# Nanobody substitutions against a peptidase domain

The target is a peptidase S24/S26A/S26B/S26C domain-containing protein from Erythrobacteraceae.

Target sequence: MIGYKIAMIRDKSMEPRLPKGSLVLFKSKVRPKRGDTVLALHPEIGKVVQRVTAVGRKGGVHLSAECKRGDEAQSVGRVEPADVLGVMVRRLV

Starting nanobody, numbered sequentially: QVQLVESGGGLVQAGGSLRLSCAASGRPLSLYEVGWFRQAPGKERDIVAAIGSFFEEDYYADSVKGRFTISRDNAKNTVYLQMNSLKPEDTAVYYCNAESSPGNPTRPTESWGQGTQVTVSS

A model of the two together, with the target as the first chain:
């Protein structure tokens, strides 16, 4: 079943478009494309929300932050296909 | 893993009220992003309301703003949806959803209840 996930943005990596505190709706089991914002699981960081900058042949993605450089600005990098949890539908708040 | 049970649905006349409950067990709901979704027959499941942060108010779909109120009682590990001024178009199965919060490197978890039917007669 295609499902939905909600996640709150808890850092500044997607500012200004998705400020800290934003609540975002994601749709699971959708193939990510370059330019999409995704909810993903990083093995060391946990759940993250970042923008897809590249898609691999087997569905893995390369994720980058949108924020201007700062101490917290960290692109996640490559994420395996199984760890892409959902593709952004829209910002709820 | 968190288990969710919805209750409080039923048959009600237009203009009436119902309060839905989503009782959680296994883990505290405070560890989760929580929302209510609904699904009418033949339609996709869609979000109705979600608990906001300290920085943002709770979310409501435009079709329910001013009529529905989401709330959480951490002591009872329960989330509620107060539905006032009900309309026939609110007829649906209502589901609560809990999605584990970011910042935990263990496996992400999510849970859905089995749903509770709300039927609003005209």

Every structure and binding outcome here is a prediction, with no measurement behind it.

## Binder position 99 and the CDR loops

We begin with E33Y's aromatic swap and two companions, written E33->Y + S53->Y + E99->Q, and predicted binding is reduced. Two acidic side chains go and two bulky rings arrive, but neither this mutant nor the starting design, our reference, has a reliable pose to explain the result.

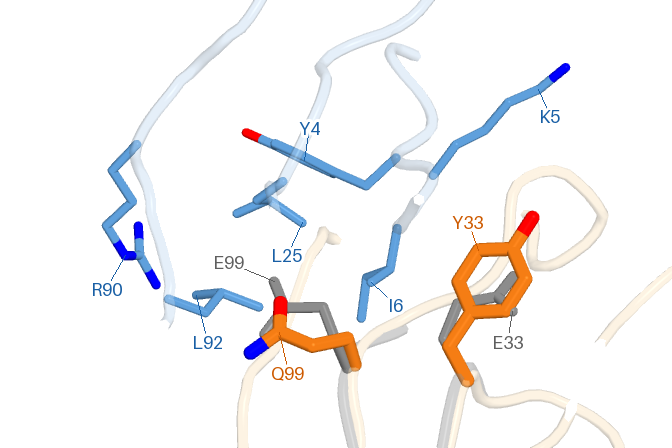
E33->Y and E99->Q near target K5, I6 and L25, with old side chains overlaid in gray, new ones in orange and target residues in blue. Only one of the repeated predictions is pictured each time, with dashes for its possible hydrogen bonds; a bond that most other predictions lack is treated as absent in the text.

E99->Q + G103->A + P108->S, all in CDR3, is predicted to destabilize the complex. The pose remains uncertain, and we cannot separate the substitutions.

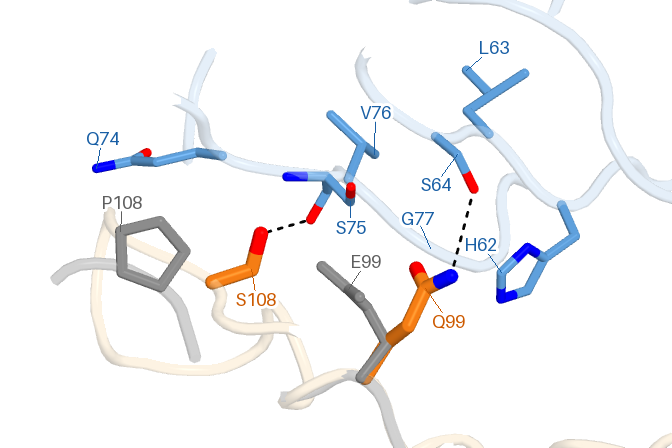
E99->Q and P108->S, overlaid on the old binder, near target H62, S64 and Q74.

With E99->V alone, predicted binding is reduced. A branched hydrophobic group replaces the carboxylate, though there are still no trustworthy contacts to read.

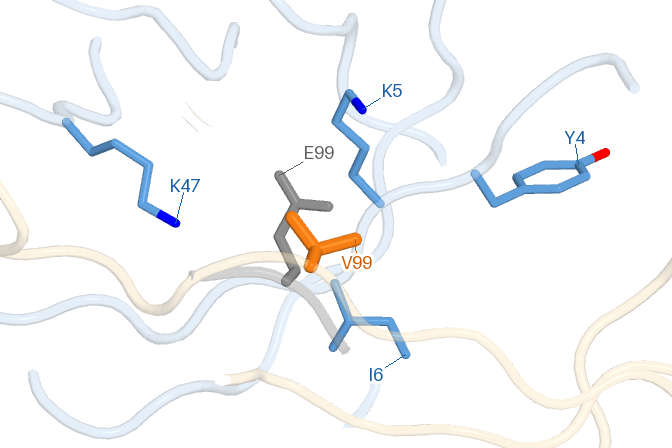
E99->V with target Y4, K5, I6 and K47.

E99->A also lowers predicted binding, again without a dependable pose. Glutamine, valine and alanine all lack glutamate's negative charge, so we might infer that the charge matters.

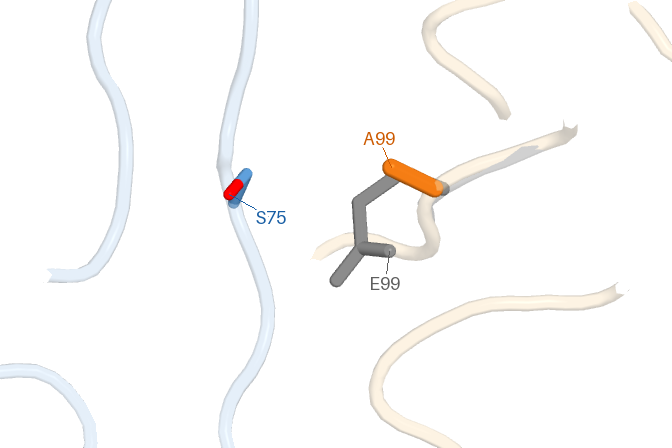
E99->A, overlaid on the old binder, near target S75.

For S53->G + S100->G + P108->V, predicted binding is essentially unchanged. The nanobody's placement is unresolved before and after, so this says little about what these positions tolerate.

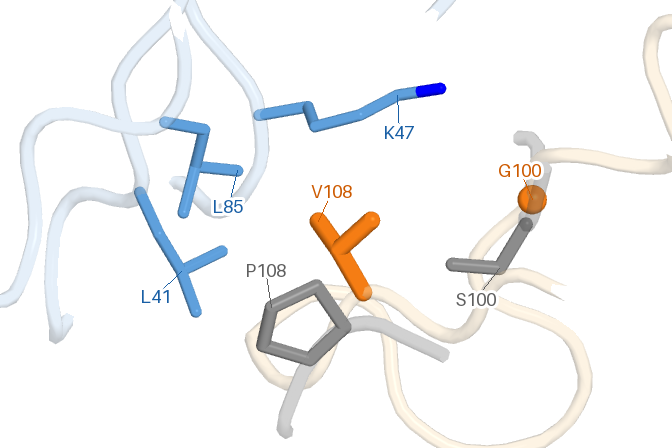
P108->V and S100->G with target L41, K47 and L85.

## CDR3 and target K5, R10 and K47

S101->G + P102->L + G103->R greatly improves predicted binding, and becomes the reference. We now have a credible pose. Binder G101 grazes target R10, binder L102 brushes target K47, and binder R103 forms a backbone-to-backbone hydrogen bond with that lysine. Moving the glycine and removing the proline may let the loop adopt a fitting shape, but no single substitution can claim the credit.

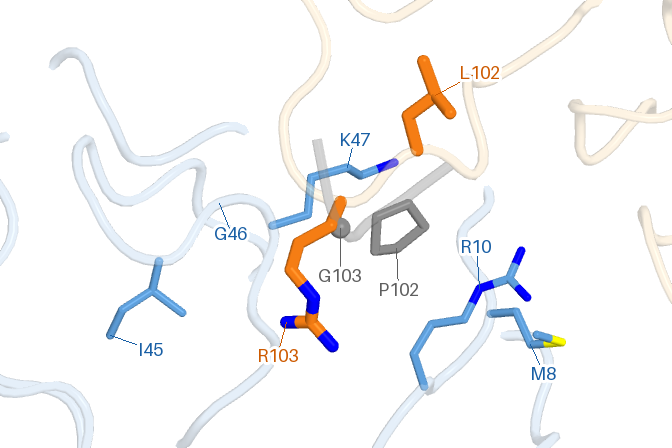
G103->R and P102->L with target R10, I45, G46 and K47.

E33->D + G101->W + R103->Q is predicted to destabilize the complex severely. In the reference, binder E33 in CDR1 lies against target I6 and forms a salt bridge with target R10. The mutant has no reliable pose at all. Tryptophan may crowd a spot that suits glycine, though the other substitutions could also be responsible.

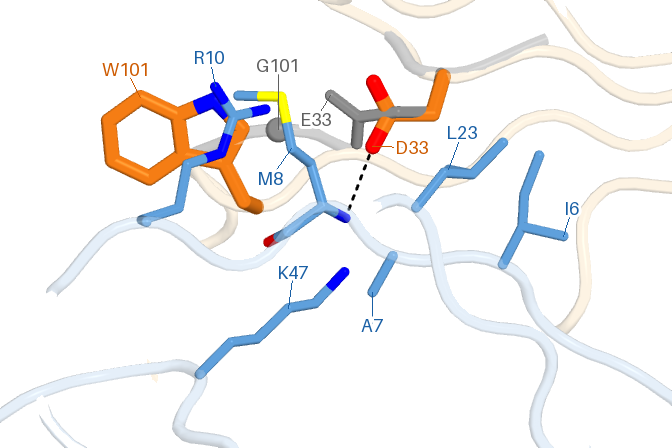
E33->D and G101->W with target I6, M8, R10 and K47.

Predicted binding drops with T109->G. Threonine hydrogen-bonds to target K5, whereas glycine makes no lasting contact. Binder P105 and R107 also lose their packing on target L41, despite new contacts elsewhere with target Y4 and K5. The hydroxyl probably helps anchor the loop.

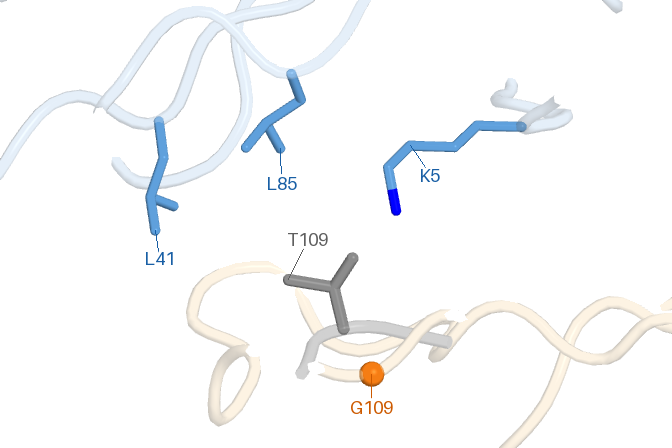
T109->G with target K5, L41 and L85.

## CDR2 and target M8

F55->S is predicted to stabilize the complex, and we carry it forward in the reference. The phenylalanine has no persistent target contact, while serine nestles against target M8. Binder E33 gains contact with target A7, and framework residues F37 and I47 settle on target I6, although binder D46 loses its salt bridge to target R90. The smaller side chain plausibly lets these surfaces sit closer.

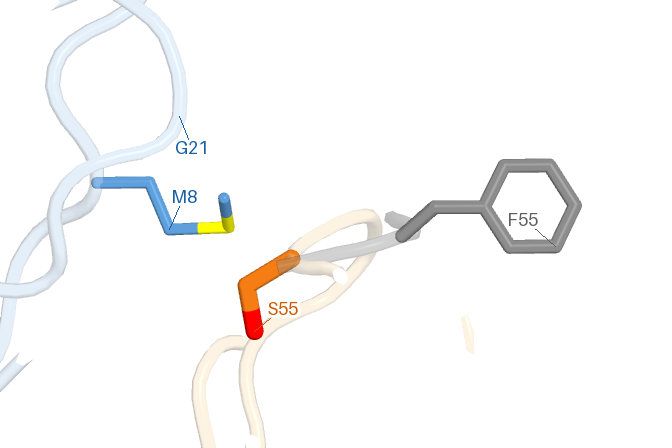
F55->S, overlaid on the old binder, with target M8 and G21.

## The middle of CDR3

G101->V + N104->G + P105->G sharply reduces predicted binding. Valine rests on target R10 more fully than glycine does, and position 104 still only skims the target loop around I45. But position 105 loses its packing on target L41 and K47, where binder P108 moves in, and the hydrogen bonds from binder R103 and T109 disappear. Adjacent glycines may leave the loop too flexible.

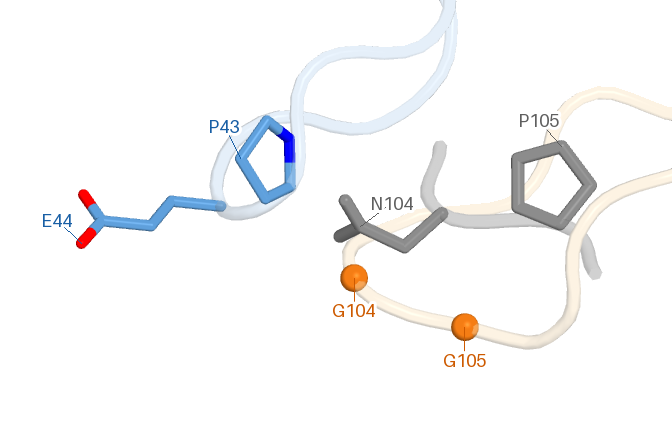
N104->G and P105->G, overlaid on the old binder, near target P43 and E44.

S100->G by itself brings a large fall in predicted binding. Its own backbone hydrogen bond to target K47 survives, yet binder R103 loses its bond and binder P105 its packing. Serine seems to support the loop's bound shape, which could explain why the earlier mutant containing this substitution, lacking a defined pose, shows no penalty.

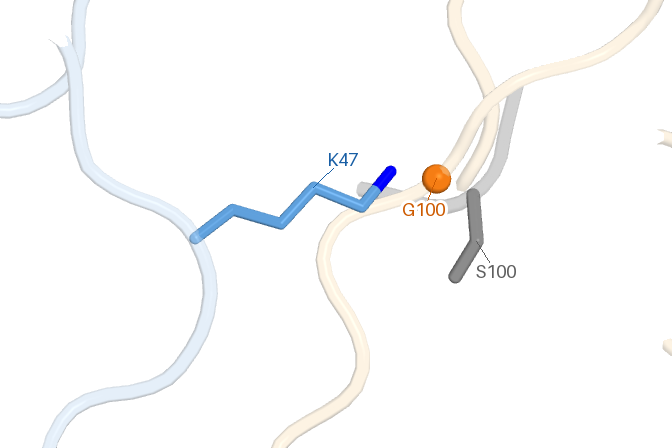
S100->G beside target K47.

## Across the binding face

With E33->D + E57->T + P105->G, predicted binding is much reduced. Aspartate keeps the salt bridge to target R10 and adds a hydrogen bond to the backbone of target M8, but no longer reaches target L23. Threonine in CDR2 packs against target M8, L23 and V93, where glutamate only grazes the last. Glycine, meanwhile, gives up most of proline's contact with target L41 and K47. Evidently the added contacts do not offset the losses.

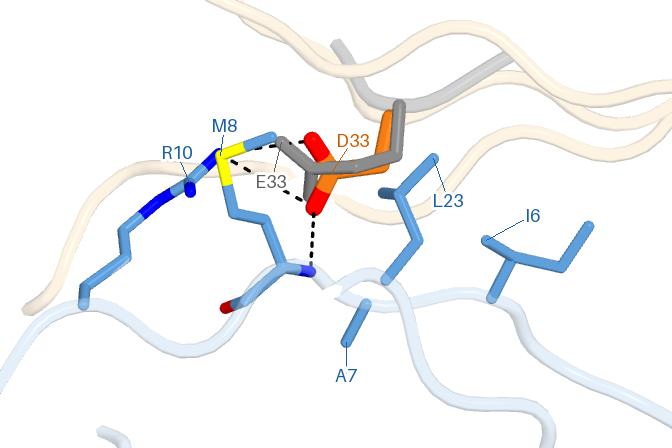
E33->D with target I6, A7, M8, R10 and L23.

S55->Q + D58->S + T109->V is predicted to destabilize the complex strongly. The longer glutamine only brushes target M8 and G21, and position 58 remains marginal beside target V93. Valine, threonine's shape without the hydroxyl, leans on target K47 but cannot hydrogen-bond to target K5. That fits the glycine result at 109, although position 55 may contribute too.

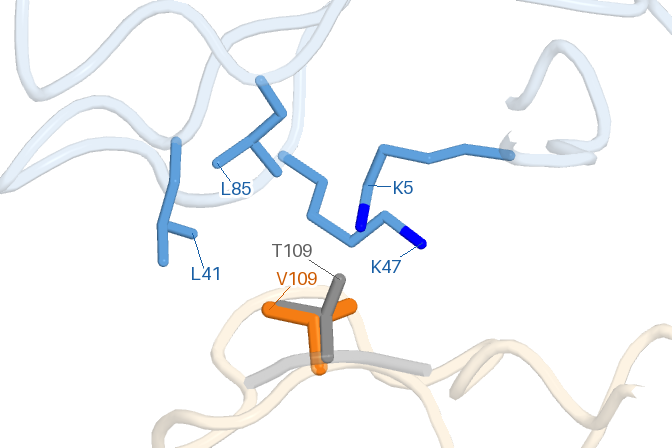
T109->V with target K5, L41, K47 and L85.

Predicted binding falls steeply for S53->G + L102->T + R107->M. Glycine forfeits serine's hydrogen bond to target R10, while position 102 stays peripheral. Binder R107 packs on target L41, hydrogen-bonds to the backbone of target A82 and pairs with target D83; uncharged methionine keeps none of this. The framework also slips off target I6, and a new salt bridge from binder R103 to target D11 apparently cannot compensate.

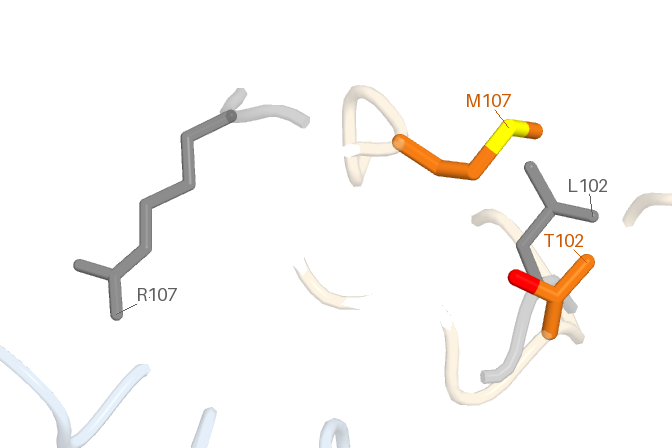
R107->M and L102->T, overlaid on the old binder, with no target residue close enough to draw.

## CDR3 over target L41

P105->G, now alone, greatly reduces predicted binding. Proline's packing on target L41 and K47 goes, along with the hydrogen bonds from binder R103 and T109. The ring probably supplies both a nonpolar surface and backbone rigidity, and its loss could account for much of the decline in both combinations containing this substitution.

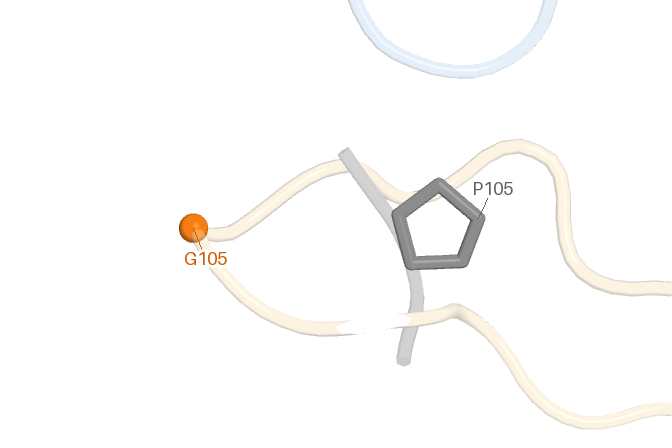
P105->G, overlaid on the old binder, with no target residue near enough to appear.

P108->V is predicted to weaken the complex substantially. Proline makes no stable contact here, whereas valine packs on target L41 and L85. However, neighbouring binder R107 loses its hold on target L41, A82 and D83. We can infer that proline positions the arginine, a role that may be hidden in the earlier, poorly placed mutants at 108.

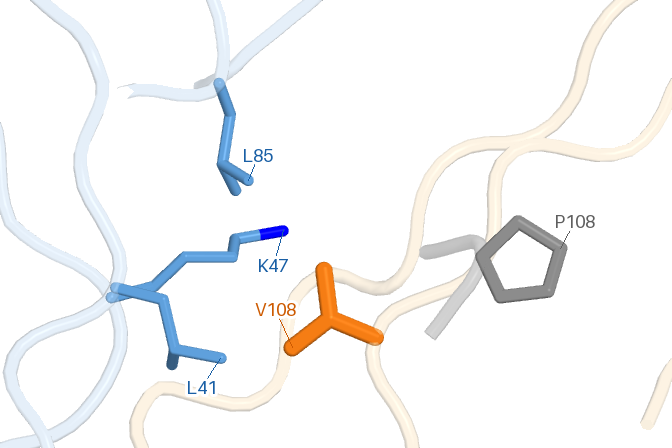
P108->V, overlaid on the old binder, with target L41, K47 and L85.

## What the target wants

The best design carries F55->S + S101->G + P102->L + G103->R, with a confidently modelled interface and far better predicted binding than the start.

Final sequence: QVQLVESGGGLVQAGGSLRLSCAASGRPLSLYEVGWFRQAPGKERDIVAAIGSFSEEDYYADSVKGRFTISRDNAKNTVYLQMNSLKPEDTAVYYCNAESGLRNPTRPTESWGQGTQVTVSS

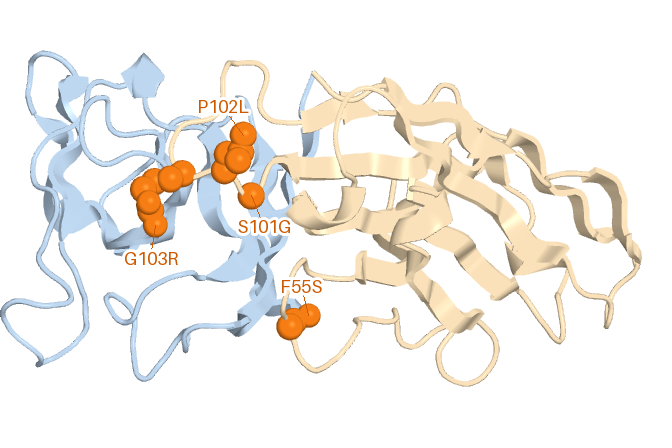
The final complex, with the target pale blue, the binder pale orange and the substituted side chains as orange spheres.

The predictions favor acidic and hydroxyl-bearing partners for the target's basic residues. Binder E33 and S53 meet target R10, binder E99 pairs with target K5 and K47, and binder T109 and E110 also engage target K5. Binder Y59 hydrogen-bonds to target R90, while binder R107 supplies a positive charge for target D83.

The modelled nonpolar contacts put binder F37 and I47 on target I6 and L25, and binder F54 on target M8, with a small serine preferred at binder position 55. In CDR3, the predictions favor the G101, L102 and R103 combination, backbone hydrogen bonds to target K47, and a loop supported by S100, P105 and P108. They argue against glycine at binder positions 100, 105 or 109, against removing the charge at 99, and against gaining hydrophobic contact at the cost of established polar ones.